# Reading a nanobody interface with Cas2, edit by edit

The target is the CRISPR-associated endoribonuclease Cas2: MWSMVMFDVPTKTDVDRRNANRFRHFLVDEGFGRVQLSVYAQYYPNGARAVTVLKKIKQNLPPGGDVRILHITDKQWSTASRFSRTKAASIEEKPEVGVVF

The starting binder is a nanobody (VHH): QVQLQESGGGLVQPGGSLRLSCAASGFTDDDLISNWVRQAPEKGLEWVSAITYTSKKIYYKDSVKGRFTVSRDNAKNTLYLQMNSLKPEDAAQYYCAKSFFFSLSDIEYRGQGTQVTVSS

Predicted structure:
């Protein structure tokens, strides 16, 4: 099972930007990886940890923040279409946000 | 342009110590995972250690736990690997690398590496 976190948080002031950075760091510390800008994902072998992580996300959301969380199956994740304009032909050089493992 | 530059490699006797450094420049994002990886001659790339930007999550390959310590200085944009009790099997080219996920397949950036040699 995959959890996908999509968020929109304020970034206008220095305080807003600091809060946004702290939230991104929190997501990475919880084991999320950045799939693309403001989209993070984490794999769970089972659903047990997902409940705990949802509680932590709720507690760490910055003021004025909006977050959406989608849980998807392994099949949905593995069959997702991906398109990239960066070095798509070279296997040795893939400087792109890739498939999570 | 983003750059990663490793340093601190050298020749050491078995049981000896080395400290590797990785200077990072040009990175504007701090949500990347910092990794140490290594490659011995005629072998594939091997993951060694990872640390998050906050240093709150730190991971080691089992064979180096208790001997290696990863750390970072965010003010200097520098990643460190303290290697103690070095063994012949630790001899390799060591790279620092940045990734979005804890996986070798997700390495976005890698330096040119620094050589660690453990004498016979």
């Amino acid at each position: 099972m995959w959890s996908m976190v999509m968020f929109d948080v304020p970034t206008k002031t220095d305080v807003d930007r600091r809060n946004a950075n702290r939230f991104r760091h929190f997501l990475v510390d919880e084991g999320f990886g950045r799939v693309q800008l403001s989209v993070y994902a984490q794999y769970y072998p089972n659903g047990a940890r997902a409940v705990t992580v949802l509680k932590k996300i709720k507690q760490n959301l910055p003021p004025g923040g909006d977050v959406r969380i989608l849980h998807i199956t392994d099949k949905q994740w593995s069959t997702a279409s991906r398109f990239s304009r960066t070095k798509a032909a070279s296997i040795e050089e893939k400087p792109e946000v890739g498939v999570v493992f | 342009q983003v750059q990663l530059q490793e340093s601190g490699g050298g020749l050491v006797q078995p049981g000896g110590s080395l400290r590797l450094s990785c200077a990072a420049s040009g990175f504007t994002d701090d949500d990347l995972i910092s990794n140490w990886v290594r490659q011995a001659p005629e072998k594939g790339l091997e993951w060694v250690s990872a640390i998050t930007y906050t240093s709150k999550k730190i991971y080691y390959k089992d064979s180096v736990k208790g001997r290696f310590t990863v750390s970072r200085d965010n003010a200097k944009n520098t990643l460190y690997l303290q290697m103690n009790s070095l063994k012949p099997e630790d001899a390799a080219q060591y790279y620092c690398a940045k990734s979005f996920f804890f996986s070798l397949s997700d390495i976005e950036y890698r330096g040119q590496g620094t050589q660690v040699t453990v004498s016979s």

The site spans a helix carrying target H25, V28 and D29, and strands carrying target G33, R34 and Y40. The binder's CDR2 loop lies against the helix, CDR3 meets the strand at G33 and R34, and the aspartates of CDR1 reach both regions.

Residues are numbered sequentially along each chain, not by an antibody scheme. Both chains have a D29 and an F101, and edits always refer to the binder. All structures and changes in binding described here are computational predictions, unconfirmed by measurement.

## CDR3 and the target strands

The first variant carries F101W. In the starting design, this CDR3 phenylalanine rests against target G33. Predicted binding is about the same, and the edit is not kept. The tryptophan reaches target W2, A41 and P95 as well as G33, but binder D31 loses its packing against target R34, and binder T52 against target V28. The gains and losses may cancel.

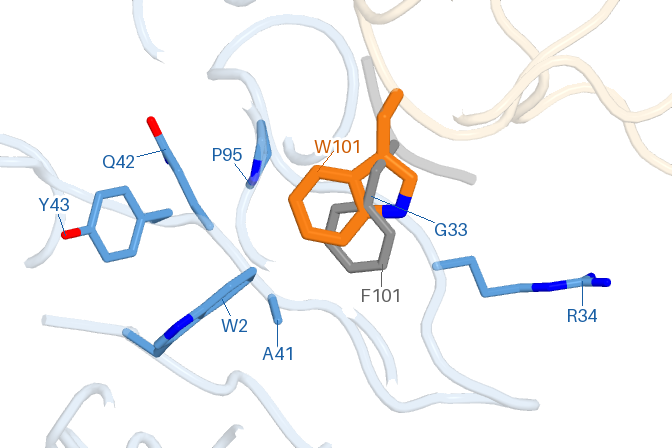
F101W is shown near target W2, G33, A41 and P95, with the old side chain gray, the new one orange and target residues blue. Only one of the repeated predictions is pictured each time, with dashes for its possible hydrogen bonds; the discussion ignores those that don't recur across predictions.

E108D shortens an acidic CDR3 side chain that has no lasting contact with the target. The variant ranks about level with the start, which stays in place. The binder shifts its position, but the aspartate finds no steady partner either.

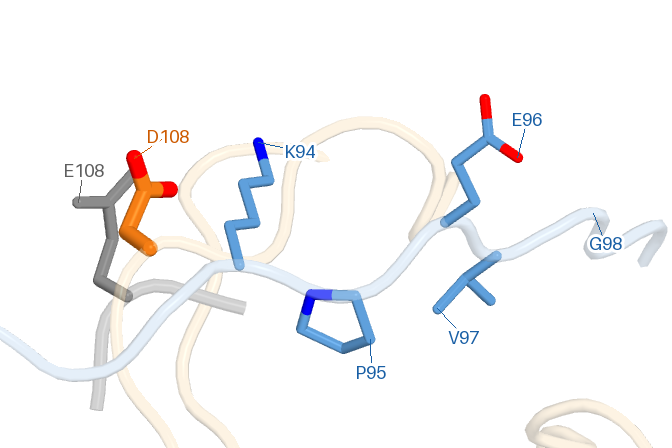
E108D is shown with the target stretch from K94 to G98.

F101V replaces the ring lying on target G33 with a small, branched side chain. This variant is predicted to bind more weakly. Valine still touches G33, but the binder moves: its F100 gains a backbone-to-backbone hydrogen bond with target R34, while its D31 stops packing against that arginine. Valine probably fills too little of the space the ring occupied.

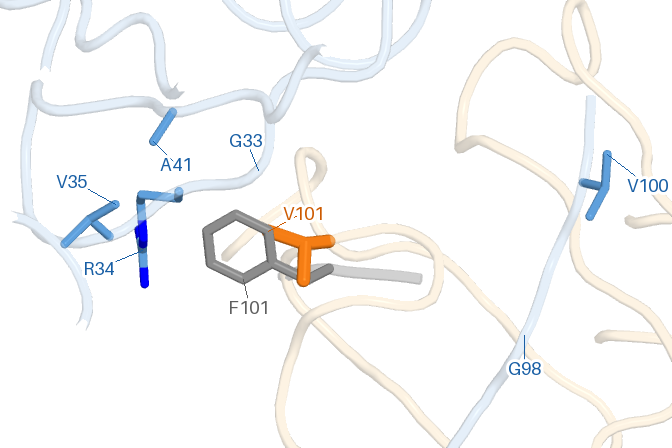
F101V is shown among target G33, R34, V35 and A41.

F101Y keeps the ring that meets target G33 and adds a hydroxyl at its tip. The variant ranks worse than the start. It cannot be placed reliably on the target, so contacts offer no explanation. One possibility is that the hydroxyl gives up water without finding a hydrogen-bond partner.

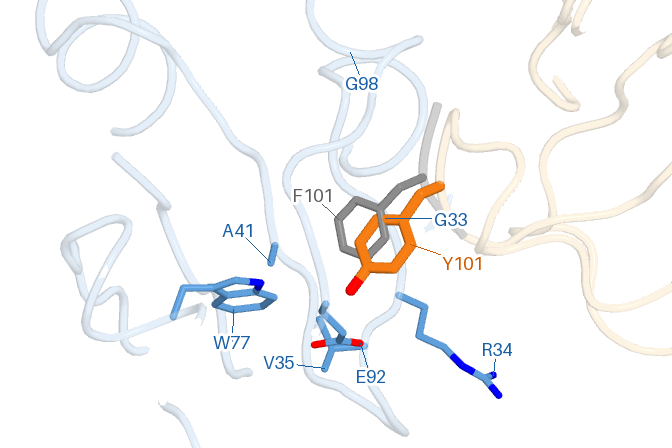
F101Y is shown with target G33, R34, V35 and A41.

## The target helix, CDR2 and CDR3

Binder T52, in CDR2, sits against target V28 and D29 and hydrogen-bonds to the latter. With T52R, predicted binding is far weaker, and no dependable arrangement of the complex emerges. Although arginine complements an aspartate in charge, it is probably too long for a place where threonine fits closely.

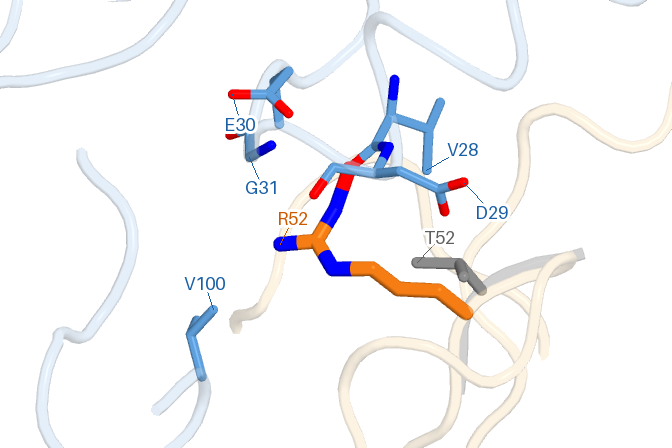
T52R is shown beside target V28, D29 and E30.

S103G removes the side chain of a CDR3 serine that has no stable hold on the target. The ranking hardly moves, and serine stays. Glycine only grazes target V99, which suggests that little is gained or lost.

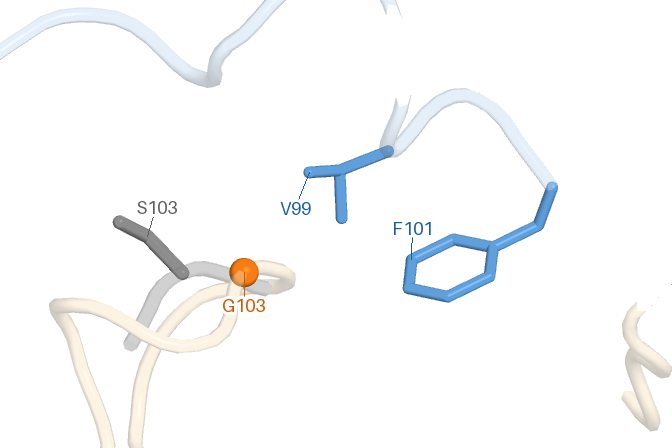
S103G is shown with target V99 and F101.

Y53W enlarges the CDR2 aromatic residue that leans on target H25. The variant is predicted to bind about as tightly as the start and is not carried forward. Tryptophan lies against the same histidine, so either flat ring system seems able to supply the contact.

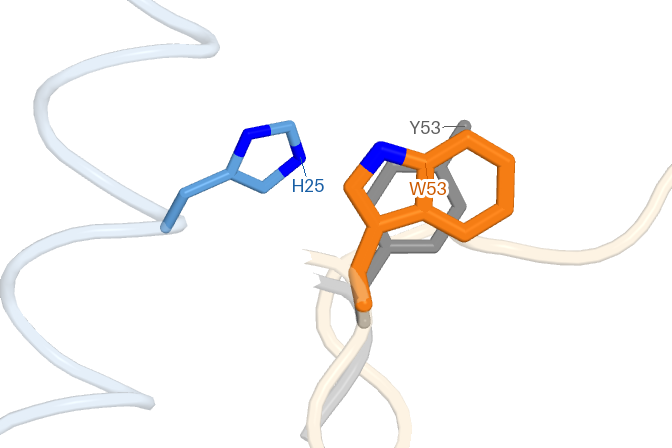
Y53W is shown next to target H25.

Y53R exchanges that ring on target H25 for a flexible, positively charged chain. This variant ranks far worse, and its position on the target is uncertain. Taken with the tryptophan result, this suggests that the histidine is better matched by an aromatic face than by a charged group.

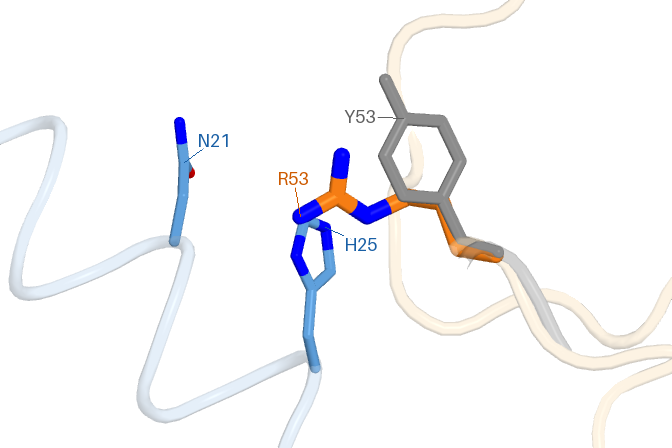
Y53R is shown with target N21 and H25, with the variant laid onto the earlier design's pose.

S103L puts a larger, hydrophobic residue in place of the CDR3 serine, which lacks a steady target partner. Predicted binding is essentially unchanged, and the edit is left behind. The binder settles differently, yet leucine makes no lasting contact. With glycine also tolerated, side-chain size appears to matter little here in the starting design.

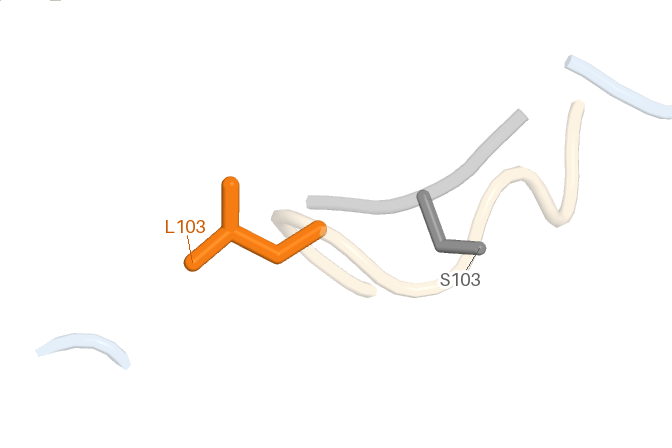
S103L is shown with the old binder laid onto the new pose and no target residue close enough to draw.

Binder T54, in CDR2, touches target H25 and D29 and forms a hydrogen bond with that aspartate. T54N is predicted to bind far more weakly. No trustworthy placement is found for it. Asparagine can also donate hydrogen bonds, but its polar group lies farther from the backbone and it lacks threonine's methyl, so the geometry may not suit the helix.

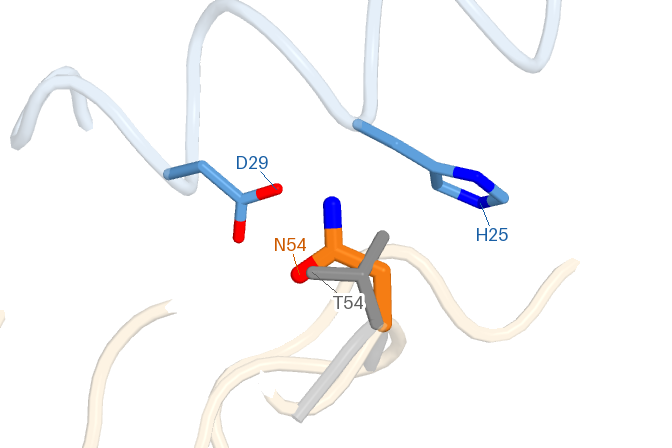
T54N is shown with target H25 and D29, with the variant superimposed on the earlier design's pose.

F102Y adds a hydroxyl to a CDR3 phenylalanine that makes no consistent target contact. The variant is predicted to bind more tightly and becomes the best design so far, so subsequent variants carry F102Y. The tyrosine packs against target F101, the residue at the end of the target chain. This aromatic contact plausibly accounts for the gain, though how the hydroxyl encourages it is unclear.

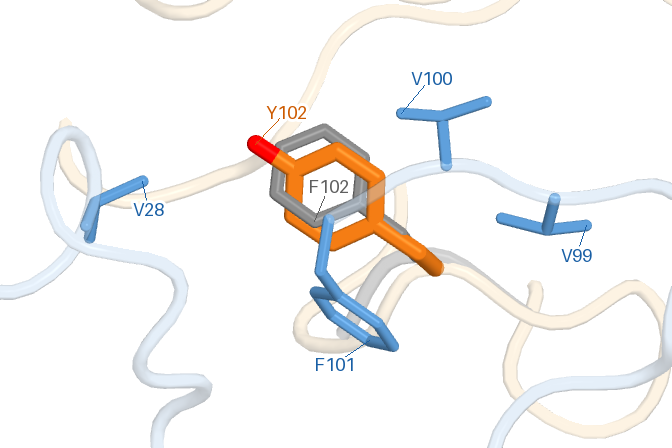
F102Y is shown with target V28, V99, V100 and F101.

## Around target H25 and D29

T54K places a long, positive side chain where threonine contacts target H25 and hydrogen-bonds to target D29. Against the best design so far, predicted binding is far weaker. The complex is too uncertain for its contacts to be read. As with asparagine, the likely cost is the loss of a compact hydroxyl-bearing residue, which an opposite charge near the aspartate does not repay.

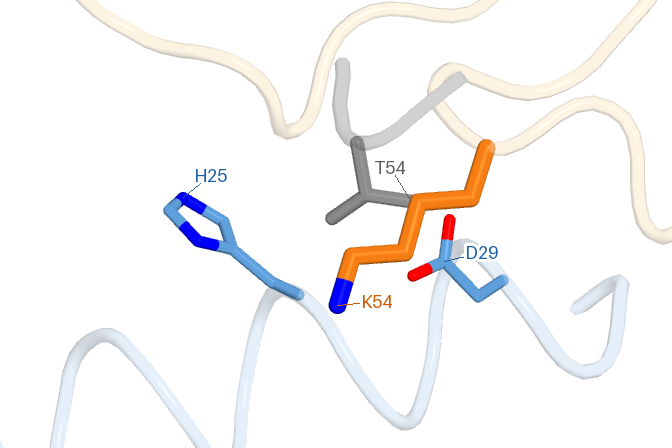
T54K is shown beside target H25 and D29.

In the best design so far, CDR2 residue K57 lies along target D29 and hydrogen-bonds to its backbone. K57Y ranks far worse, with no reliable binding position. A rigid, neutral ring may be unable to follow the path of the lysine, and it removes a positive charge near the acidic target D29 and E30.

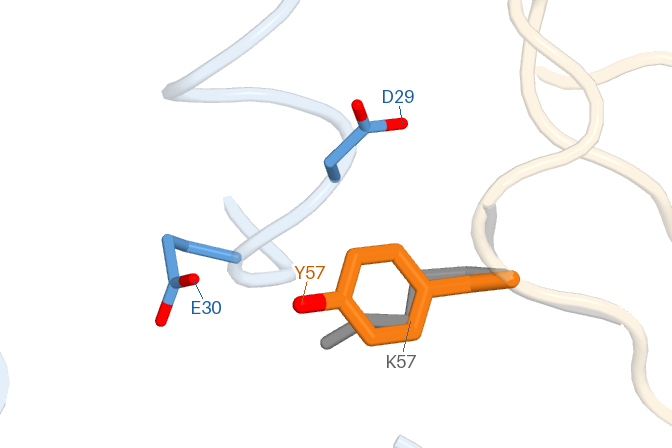
K57Y is shown with target D29 and E30, with the variant laid onto the earlier design's pose.

D30Y changes a CDR1 aspartate that both touches target H25 and hydrogen-bonds to it. Predicted binding is weaker. Tyrosine stays against the histidine but loses the hydrogen bond. Elsewhere, binder T52 no longer packs against target D29, while binder F100 gains a backbone hydrogen bond with target R34. The losses on the helix appear to outweigh that gain.

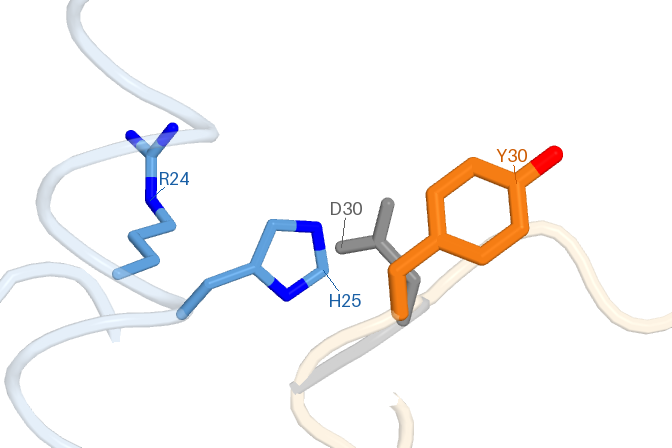
D30Y is shown near target R24 and H25.

T54N now comes on top of F102Y, again replacing the threonine that contacts target H25 and D29. The variant ranks far worse than the best design so far and cannot be positioned with confidence. Seeing this in both backgrounds supports the idea that the site depends on the shape of threonine.

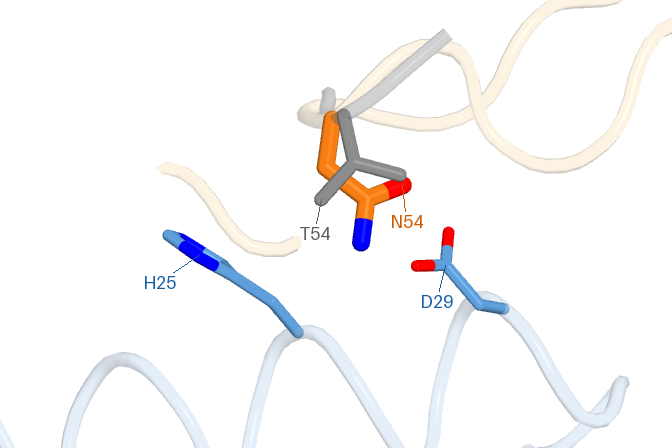
T54N is shown beside target H25 and D29, with the variant overlaid on the earlier design's pose.

## CDR1 and its surroundings

L32F swaps a CDR1 leucine with no steady target contact for an aromatic residue. Predicted binding is stronger, making L32F+F102Y the best design so far and the basis for further edits. The phenylalanine has no steady target contact either, but binder F100 now packs against target G33. The effect is probably indirect, perhaps through packing within the nanobody that helps position CDR3.

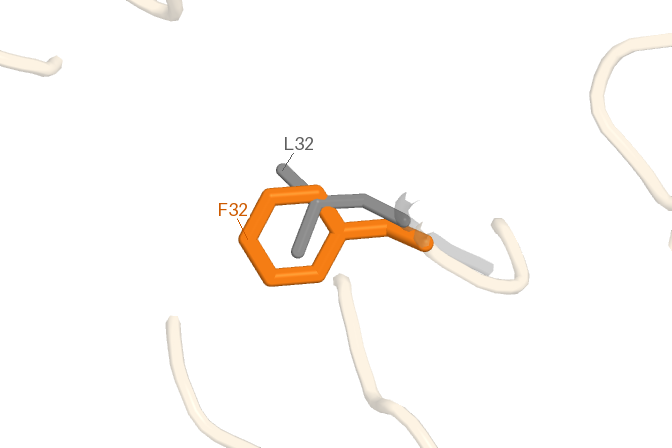
L32F is shown with no target residue near enough to draw.

Binder D31 lies against target R34, forms a salt bridge with it and hydrogen-bonds to target Y40. With D31W, the design is predicted to bind far more weakly. The tryptophan contacts target R24 and H25 instead, and binder F100 loses its contact with target G33. The new packing on the helix seems a poor substitute for the charge pairing and hydrogen bond on the strands.

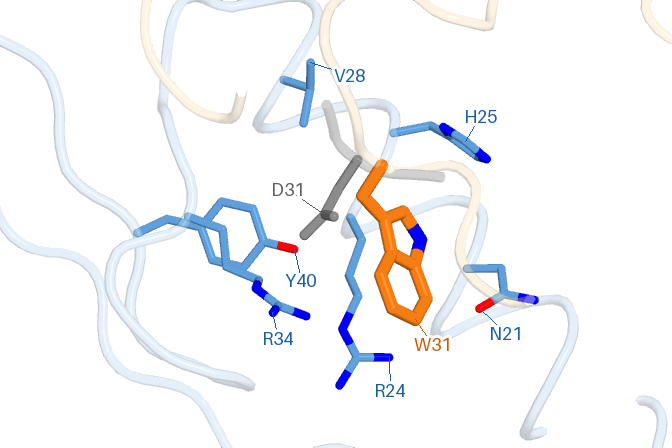
D31W is shown among target R24, H25, R34 and Y40.

## CDR2 on the helix, CDR3 on the strands

K57N puts a shorter, neutral residue in place of the lysine that rests on target D29 and bonds to its backbone. The variant ranks far worse. Asparagine preserves the hydrogen bond but not the packing, and contacts between binder T52 and target V28 and between binder F100 and target G33 also disappear. Together with K57Y, this suggests that the reach, flexibility or charge of lysine matters beyond the hydrogen bond alone.

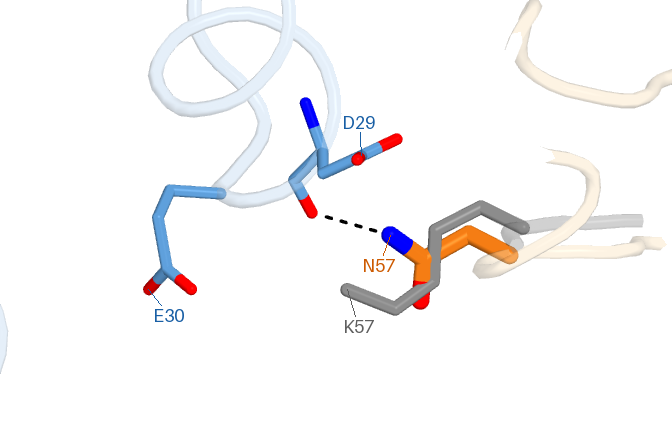
K57N is shown next to target D29 and E30.

F101Y is now made in L32F+F102Y, where binder F101 contacts target W2, G33, R34 and A41. Predicted binding is weaker, so phenylalanine stays. Tyrosine retains the contacts with W2 and G33 but loses those with R34 and A41. The hydroxyl may keep the ring from seating fully, which would also fit its effect in the starting design.

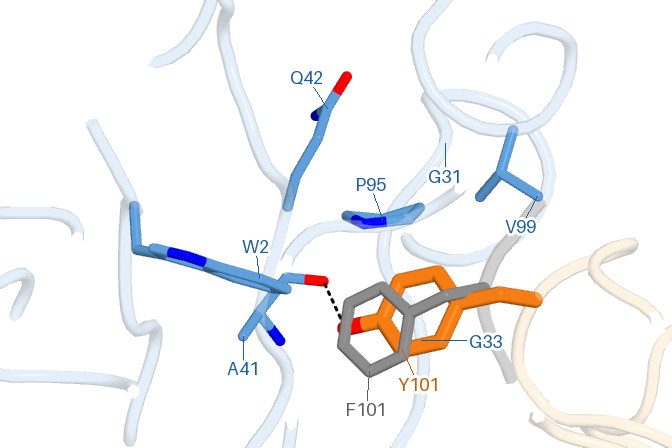
F101Y is shown with target W2, G33, A41 and P95.

## The whole interface

The best design overall is L32F+F102Y: QVQLQESGGGLVQPGGSLRLSCAASGFTDDDFISNWVRQAPEKGLEWVSAITYTSKKIYYKDSVKGRFTVSRDNAKNTLYLQMNSLKPEDAAQYYCAKSFFYSLSDIEYRGQGTQVTVSS

It ranks far better than the start, and its interface is predicted with moderate confidence. The starting contacts remain, and several unedited residues now meet loops toward the target's C terminus. Binder W47, in the framework, touches target V99, and binder Y59 joins Y102 against target F101. Binder S103 hydrogen-bonds to target E96, and binder E108 forms a salt bridge with target K87. Positions 103 and 108 were varied only in a design lacking those contacts, so their value is untested.

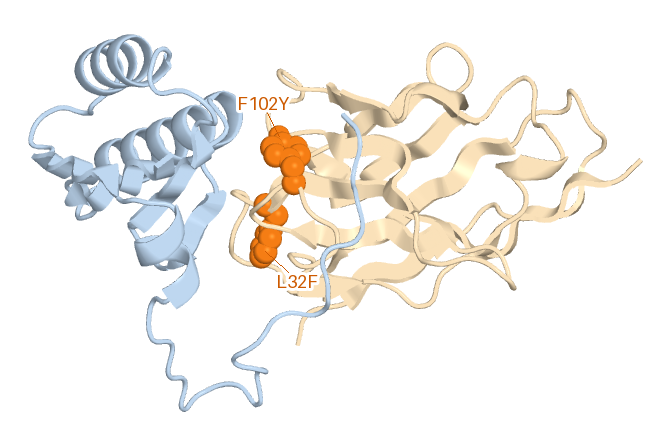
The whole final complex is shown with the target pale blue, the binder pale orange and the side chains that differ from the start as orange spheres.

## What this target wants from a binder

On the helix around target H25, V28 and D29, the predictions favor a close fit from CDR2: compact, hydrogen-bonding threonines at binder positions 52 and 54, tyrosine or tryptophan at 53, and lysine at 57. In CDR1, they favor aspartate at 30 to bond with target H25, and aspartate at 31 to engage target R34 and Y40.

On the strands around target G33, they favor a large aromatic without a hydroxyl at binder position 101, where phenylalanine and tryptophan rank alike. Tyrosine is preferred to phenylalanine at binder position 102, facing target F101. Phenylalanine is preferred to leucine at binder position 32, apparently as indirect support.

The predictions argue against long, positive side chains at binder positions 52 to 54, despite the nearby target aspartate, and against asparagine at 54. They also disfavor tyrosine or asparagine at 57, bulky aromatics in place of the aspartates at 30 and 31, and valine or tyrosine at 101.